# Mutating a Minibinder Against an MBL Fold Hydrolase

The target is an MBL fold hydrolase from Pseudomonadota, possibly a single domain of it: MADSAAAPETEIAPFELYALRYATHGGRKAKDNFLYADPHESGADLDYFIWLARRGEEVFVIDTGFGQEAADARGRTLLRRPVDALALLGVDASAVAQVVLTHLHYDHAGTLSDFPKARFHLQVDEAGHATGPCMCDAKARAPFDVENIVAYIRSLYDGRIEFHRGDVELASGLWLHAVPGHSAGLQAVRVFTERGWVVLASDATHFYANMERRNPFPVLYDEAALIRGYSRLLELAPSPNHIVPGHDPAVMRAYPASSTALEGIVVRLDAEPLPSWEVLAR

The starting minibinder is: MKHTAAWYRRNERELRRELAALKARGATPADWERFKNYLRLFRPVIPPEAAERIRAELAEYVGGVDDV

Here is the predicted structure of the unmutated complex.
């Protein structure tokens, strides 16, 4: 593994990078967010994001979110459809050619059919796990939605899945990195921006606090791997402030809104954030 | 690992800048506890000697630093 992240190339044109908030879940206790938790402690809300990296004509959508049916079934508040969030940035989901799936849980692979022209980039180990014998166990399959797995299989048979193993340069300035633990084949996305390399951790760390405390989110595949994943994220980033957690409401407070009209909806991850200690909620 | 000494010292400078900002604004006890977690996050990516010095400075503002 030649790690170009440690020495960014002078000829890499930077991406614009966005977090798009499309759903939320409140009323949480600390035990919902931390495996090792005080039962009397309240917990931060869980926000749901998809991400967008773009550079000229190049567009990468990172994850697809979920729709209203999944929101109702799982008791989440859908603030807007993921495709409607993309439309706020002028991105037409029906024309998107490249989608990265960080993993196949319902809140990341929940609207594949809204991207009919896309090639989906996925780790081999994630696909194998989601269709393998562990899914006989109800607890193991709980964070997956069978209809999303069916949609993935249809996309596979349509020739629109590209499989990856480990660390992959998908484009100049955009890398995929296997960081298993939360799921069998979760991948982080490392994107070169005007402020340097930014690591979209997705569920390698749900909150800033999971990584800071080495106290993982309770929905996990392999606890030891997840904790090793925190060290991997720190290695991949120029500094800890370049790591973006997958579900932390603090992201919306740390990064500037894309515009005043998009406050609470879209933030610029290519802009300098406030440090997590200033903005962190439990 | 392929990170240079300069990378570690740049992270130290970042952490020290944030510590100085916190001191200057008269931070609450809760702010200091949150900063303690921030030091824990930075510990693997700054020089070990710097981590110990910052931990010692932090002791003036929090009840305990044994866990960082």

All structures and binding outcomes here are computed predictions, not measurements.

## The binder's second helix

Binder Arg34 only grazes the target's Trp277 and Leu280. Does Arg34His weaken the interaction? No, the predicted interaction tightens, and this mutant becomes the running best. His34 lies against Trp277, Leu280 and Ala281 and hydrogen-bonds to the Leu280 backbone, so a compact polar ring probably fits here better than a long, flexible chain. Elsewhere, binder Glu18 trades its packing against Trp277 for a hydrogen bond, and binder Asn11 loses touch with target Ser239.

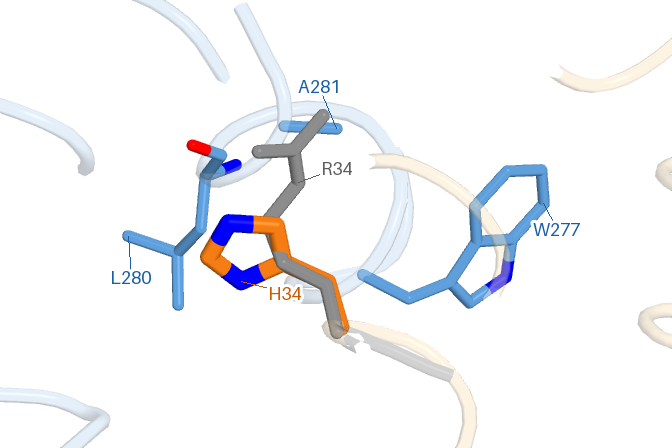
Arg34His beside Trp277, Leu280 and Ala281, with the old side chain gray, the new one orange and target residues blue. The close-ups each come from a single predicted structure, whose polar contacts are dashed; only those that persist from model to model count as bonds in the text.

Binder Phe42 rests on the target's Pro240. Does Phe42Tyr weaken or strengthen the grip? It is predicted to weaken it greatly, so Phe42 stays. No reliable bound arrangement emerges. Perhaps the added hydroxyl finds neither room nor a partner at this nonpolar contact.

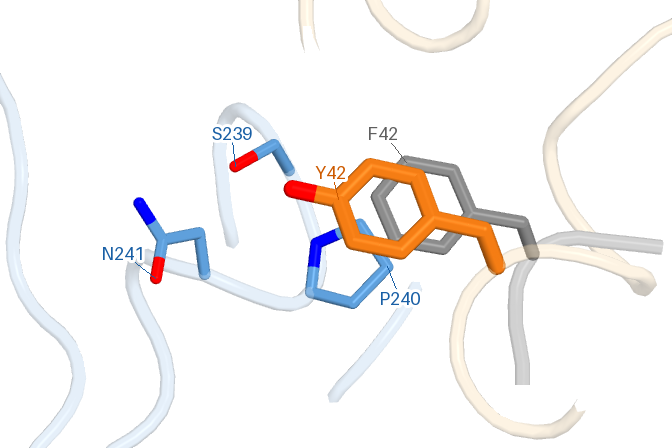
Phe42Tyr beside target Ser239, Pro240 and Asn241.

## The first helix and neighboring contacts

Binder Trp7 hydrogen-bonds to the backbone of target Pro238. Does the Trp7Val mutant bind less well than the running best? Yes, far less well by prediction, and it is dropped. Its placement on the target is uncertain, but valine lacks both the reach and the ring NH of tryptophan, which probably costs that bond.

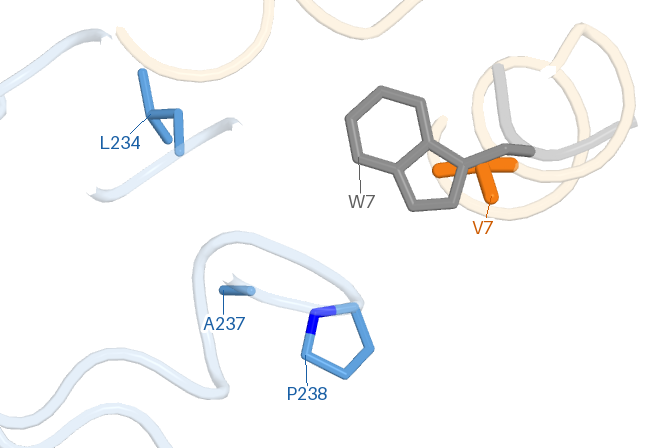
Trp7Val laid onto the earlier design's pose, near target Leu234, Ala237 and Pro238.

Binder Glu18 touches the target's Pro275 and hydrogen-bonds to Trp277. Does Glu18Ile weaken the interaction? Yes, the predicted loss is large, and Glu18 remains. The mutant has no dependable docked position. Isoleucine might seem a good match for two rings, but its side chain cannot hydrogen-bond, which may be what matters.

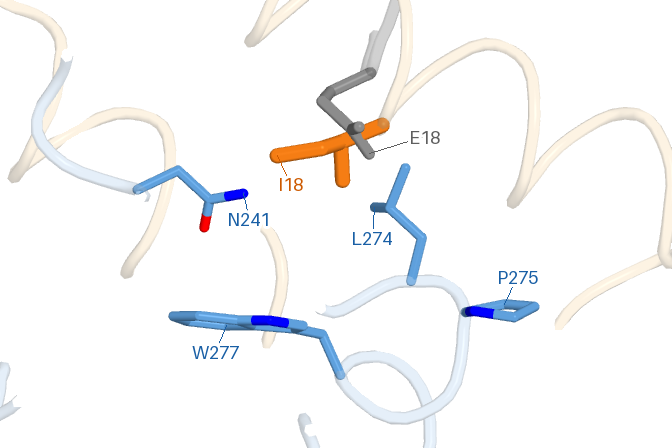
Glu18Ile beside target Asn241, Leu274, Pro275 and Trp277.

From the second helix, binder Tyr38 leans on the same Pro275 and Trp277. Which way does Tyr38Leu move the grip? The computed grip is much weaker, so the tyrosine is kept. The modelled complex is too uncertain to read, though leucine plausibly cannot replace a broad aromatic face against these rings.

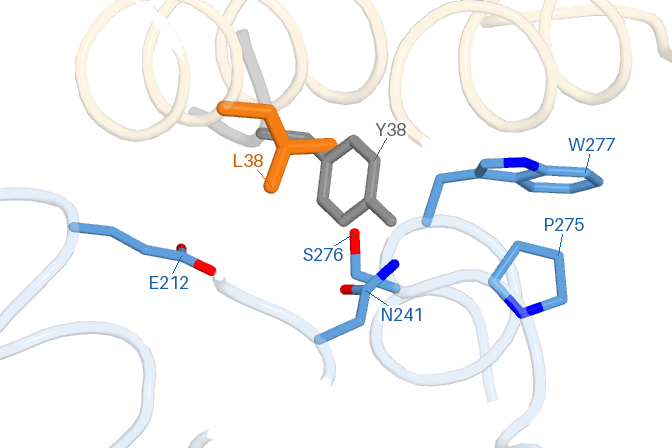
Tyr38Leu among target Glu212, Asn241, Pro275, Ser276 and Trp277.

Binder Arg9, in the first helix, makes no lasting contact with the target. Does Arg9Tyr bind less well than the running best? Yes, it is predicted to bind far less well, with no convincing pose, and is discarded. The contacts do not explain this result.

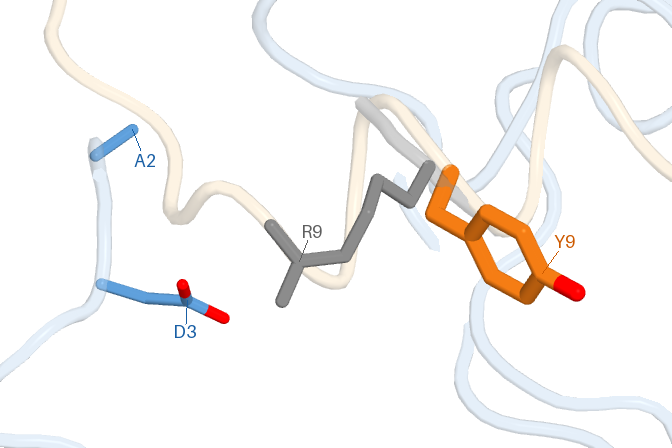
Arg9Tyr with target Ala2 and Asp3.

## Charged patches and proline contacts

Binder Arg40, in the second helix, brushes the target's Glu212 and Arg213. Does Arg40Glu weaken the interaction? Yes, the prediction is much poorer, and Arg40 stays. No trustworthy complex is found. Reversing the charge may bring repulsion from Glu212, although such a light original contact leaves that explanation tentative.

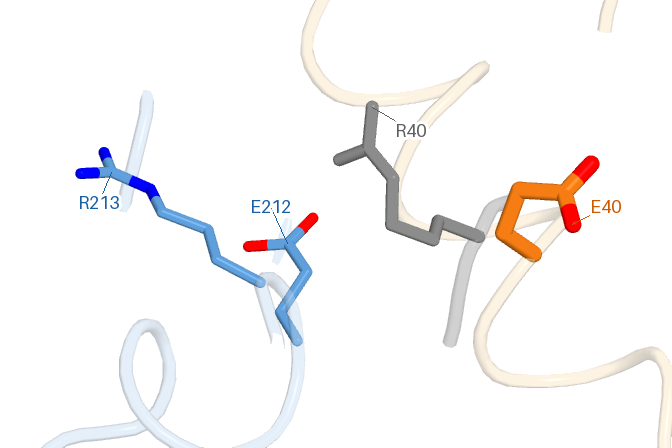
Arg40Glu beside target Glu212 and Arg213.

Return to binder Glu18, which touches Pro275 and hydrogen-bonds to Trp277. Does Glu18Val loosen or tighten the grip? It loosens the predicted grip severely and is not kept. The binder again finds no clear position. Two nonpolar side chains of different sizes now fare alike, suggesting that the missing polar group, or the branching near the backbone that they share, is responsible.

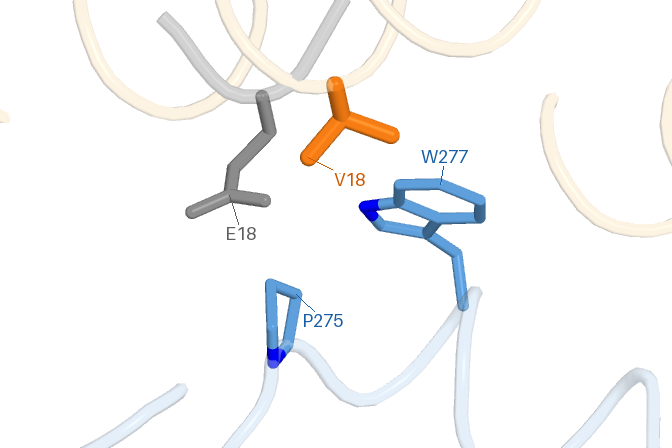
Glu18Val beside target Pro275 and Trp277.

Consider binder Phe42 again, seated on Pro240. Does the Phe42Met mutant bind less well than the running best? Yes, predicted binding falls sharply, so Phe42 is retained. The docking is unresolved. Methionine is hydrophobic but flexible, and the proline may need a flat, rigid ring against it.

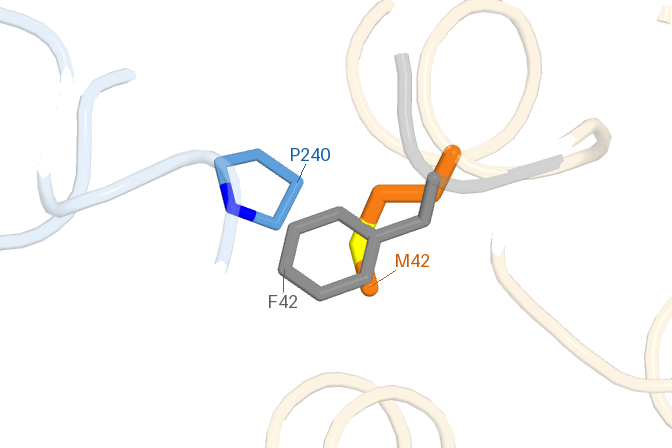
Phe42Met laid onto the earlier design's pose, beside target Pro240.

Binder Asn37, in the second helix, makes only glancing contact with target Glu212 and Arg213. Does Asn37Asp weaken the interaction? No, the modelled interaction tightens, and the mutation joins His34 in the running best. Asp37 settles against both residues and forms a salt bridge with Arg213, while binder Trp7 gains packing against Pro238. The bridge apparently outweighs the like charge of nearby Glu212. Compare Arg40Glu: beside a pair of opposite charges, the exact placement of an acid seems to matter.

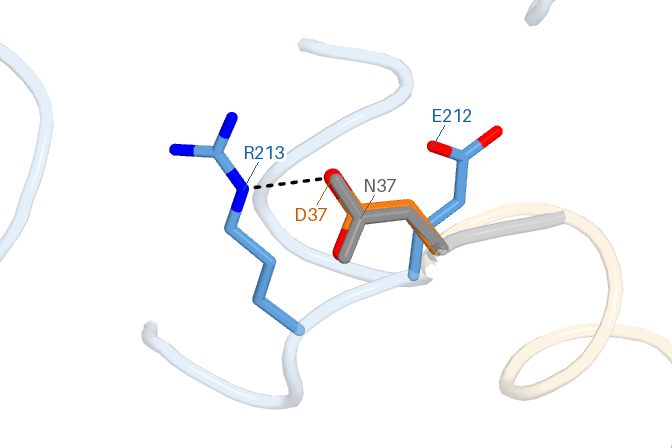
Asn37Asp beside target Glu212 and Arg213.

## The binder's loops and adjoining helices

Binder His3, in the N-terminal loop, hydrogen-bonds to the backbone of target Glu235. Does His3Tyr weaken or strengthen the grip? The expected grip is far weaker, and His3 stays. No credible bound structure results. Tyrosine can hydrogen-bond too, but its hydroxyl lies farther out and may overshoot the partner that histidine reaches.

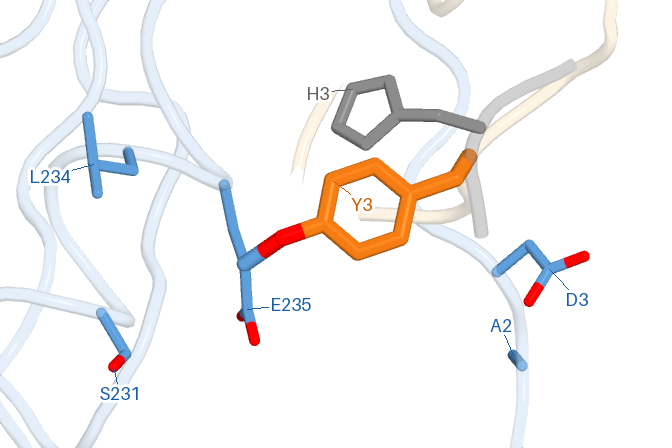
His3Tyr near target Ala2, Asp3, Ser231, Leu234 and Glu235.

Binder Val45, in the loop after the second helix, sits against target Pro240. Does Val45Thr bind less well than the running best? Yes, less well in the prediction, so valine is kept. Thr45 still meets Pro240 and also reaches Leu234, while binder Met1 loses contact with target Leu236. Threonine has nearly valine's shape, so the likely cost is a hydroxyl placed among nonpolar neighbors.

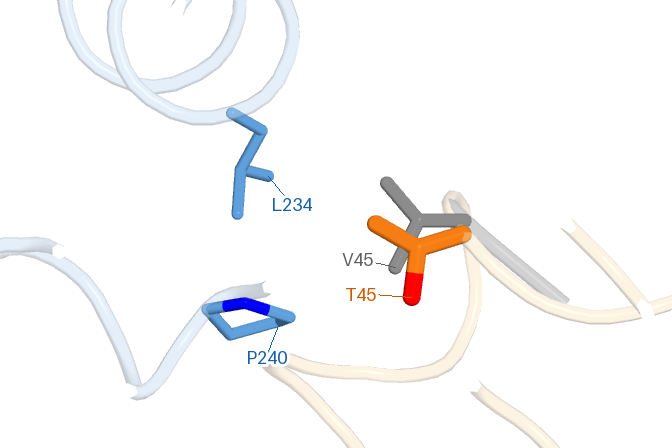
Val45Thr beside target Leu234 and Pro240.

Binder Phe42 shares that Pro240 contact. Does Phe42Ala weaken the interaction? Yes, the predicted weakening is large, and the mutant is set aside. The binder adopts a different pose, with Ala42 just skimming target Leu274. Together with the tyrosine and methionine results, this suggests that a plain aromatic ring helps hold the binder in place.

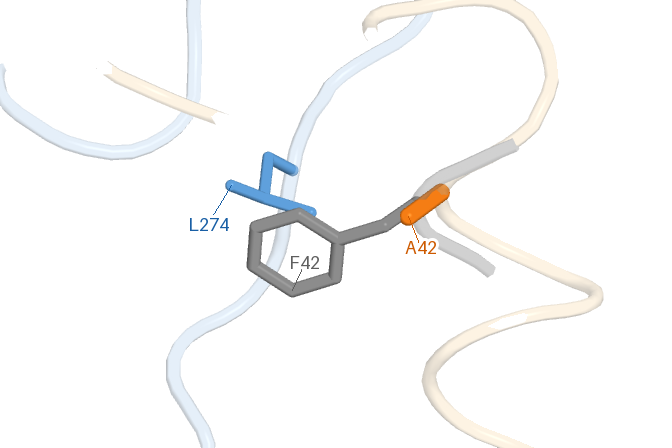
Phe42Ala near target Leu274, with the old binder laid onto the new pose.

Binder Glu18 still touches Pro275 and hydrogen-bonds to Trp277. What does Glu18Asn do to the grip? It strengthens the predicted grip and is carried forward. Asn18 keeps a hydrogen bond to Trp277 and nestles against both rings. Set beside isoleucine and valine, it suggests that this position needs a polar group, and that a shorter, neutral one fits more closely.

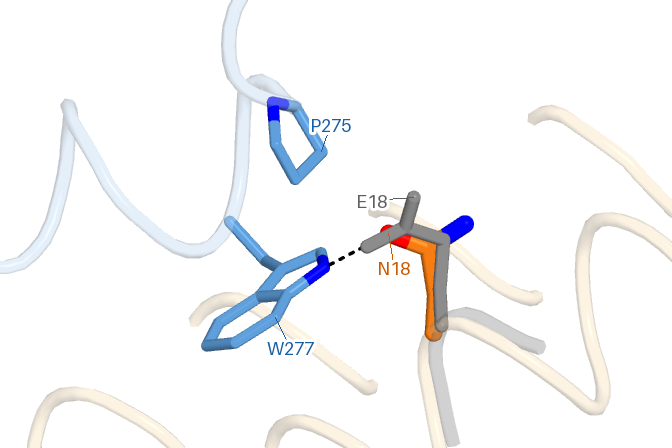
Glu18Asn beside target Pro275 and Trp277.

## What this target wants from a binder

The best design overall carries Glu18Asn+Arg34His+Asn37Asp. It is predicted to bind far better than the start, with a confidently modelled interface: MKHTAAWYRRNERELRRNLAALKARGATPADWEHFKDYLRLFRPVIPPEAAERIRAELAEYVGGVDDV

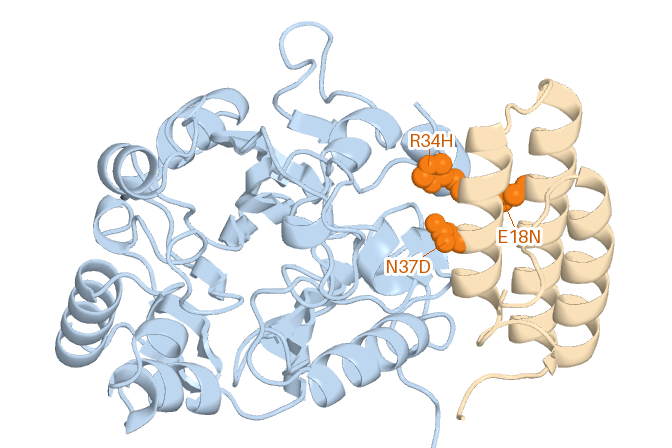
The whole final complex, target pale blue and binder pale orange, with side chains that differ from the start as orange spheres.

The predictions favor a binder that surrounds target Trp277. Binder Asn18 supplies a short hydrogen-bonding side chain, Tyr38 an aromatic face, and His34 a polar ring that also bonds to the Leu280 backbone. Binder Leu22, Arg25 and Phe35 complete that cluster, though they were not varied.

At target Pro240, they favor nonpolar contact: phenylalanine at binder position 42 and valine at 45, alongside the untested Leu41. Binder His3 and Trp7 supply ring side chains that hydrogen-bond to the backbone at target Glu235 and Pro238, and an aspartate at binder position 37 pairs with target Arg213.

The predictions argue against branched nonpolar residues at binder position 18, hydroxyls at 42 or 45, loss of the rings at 7, 38 or 42, tyrosine at 3, and glutamate at 40. They also favor keeping Arg9 over tyrosine, for reasons the interface does not reveal.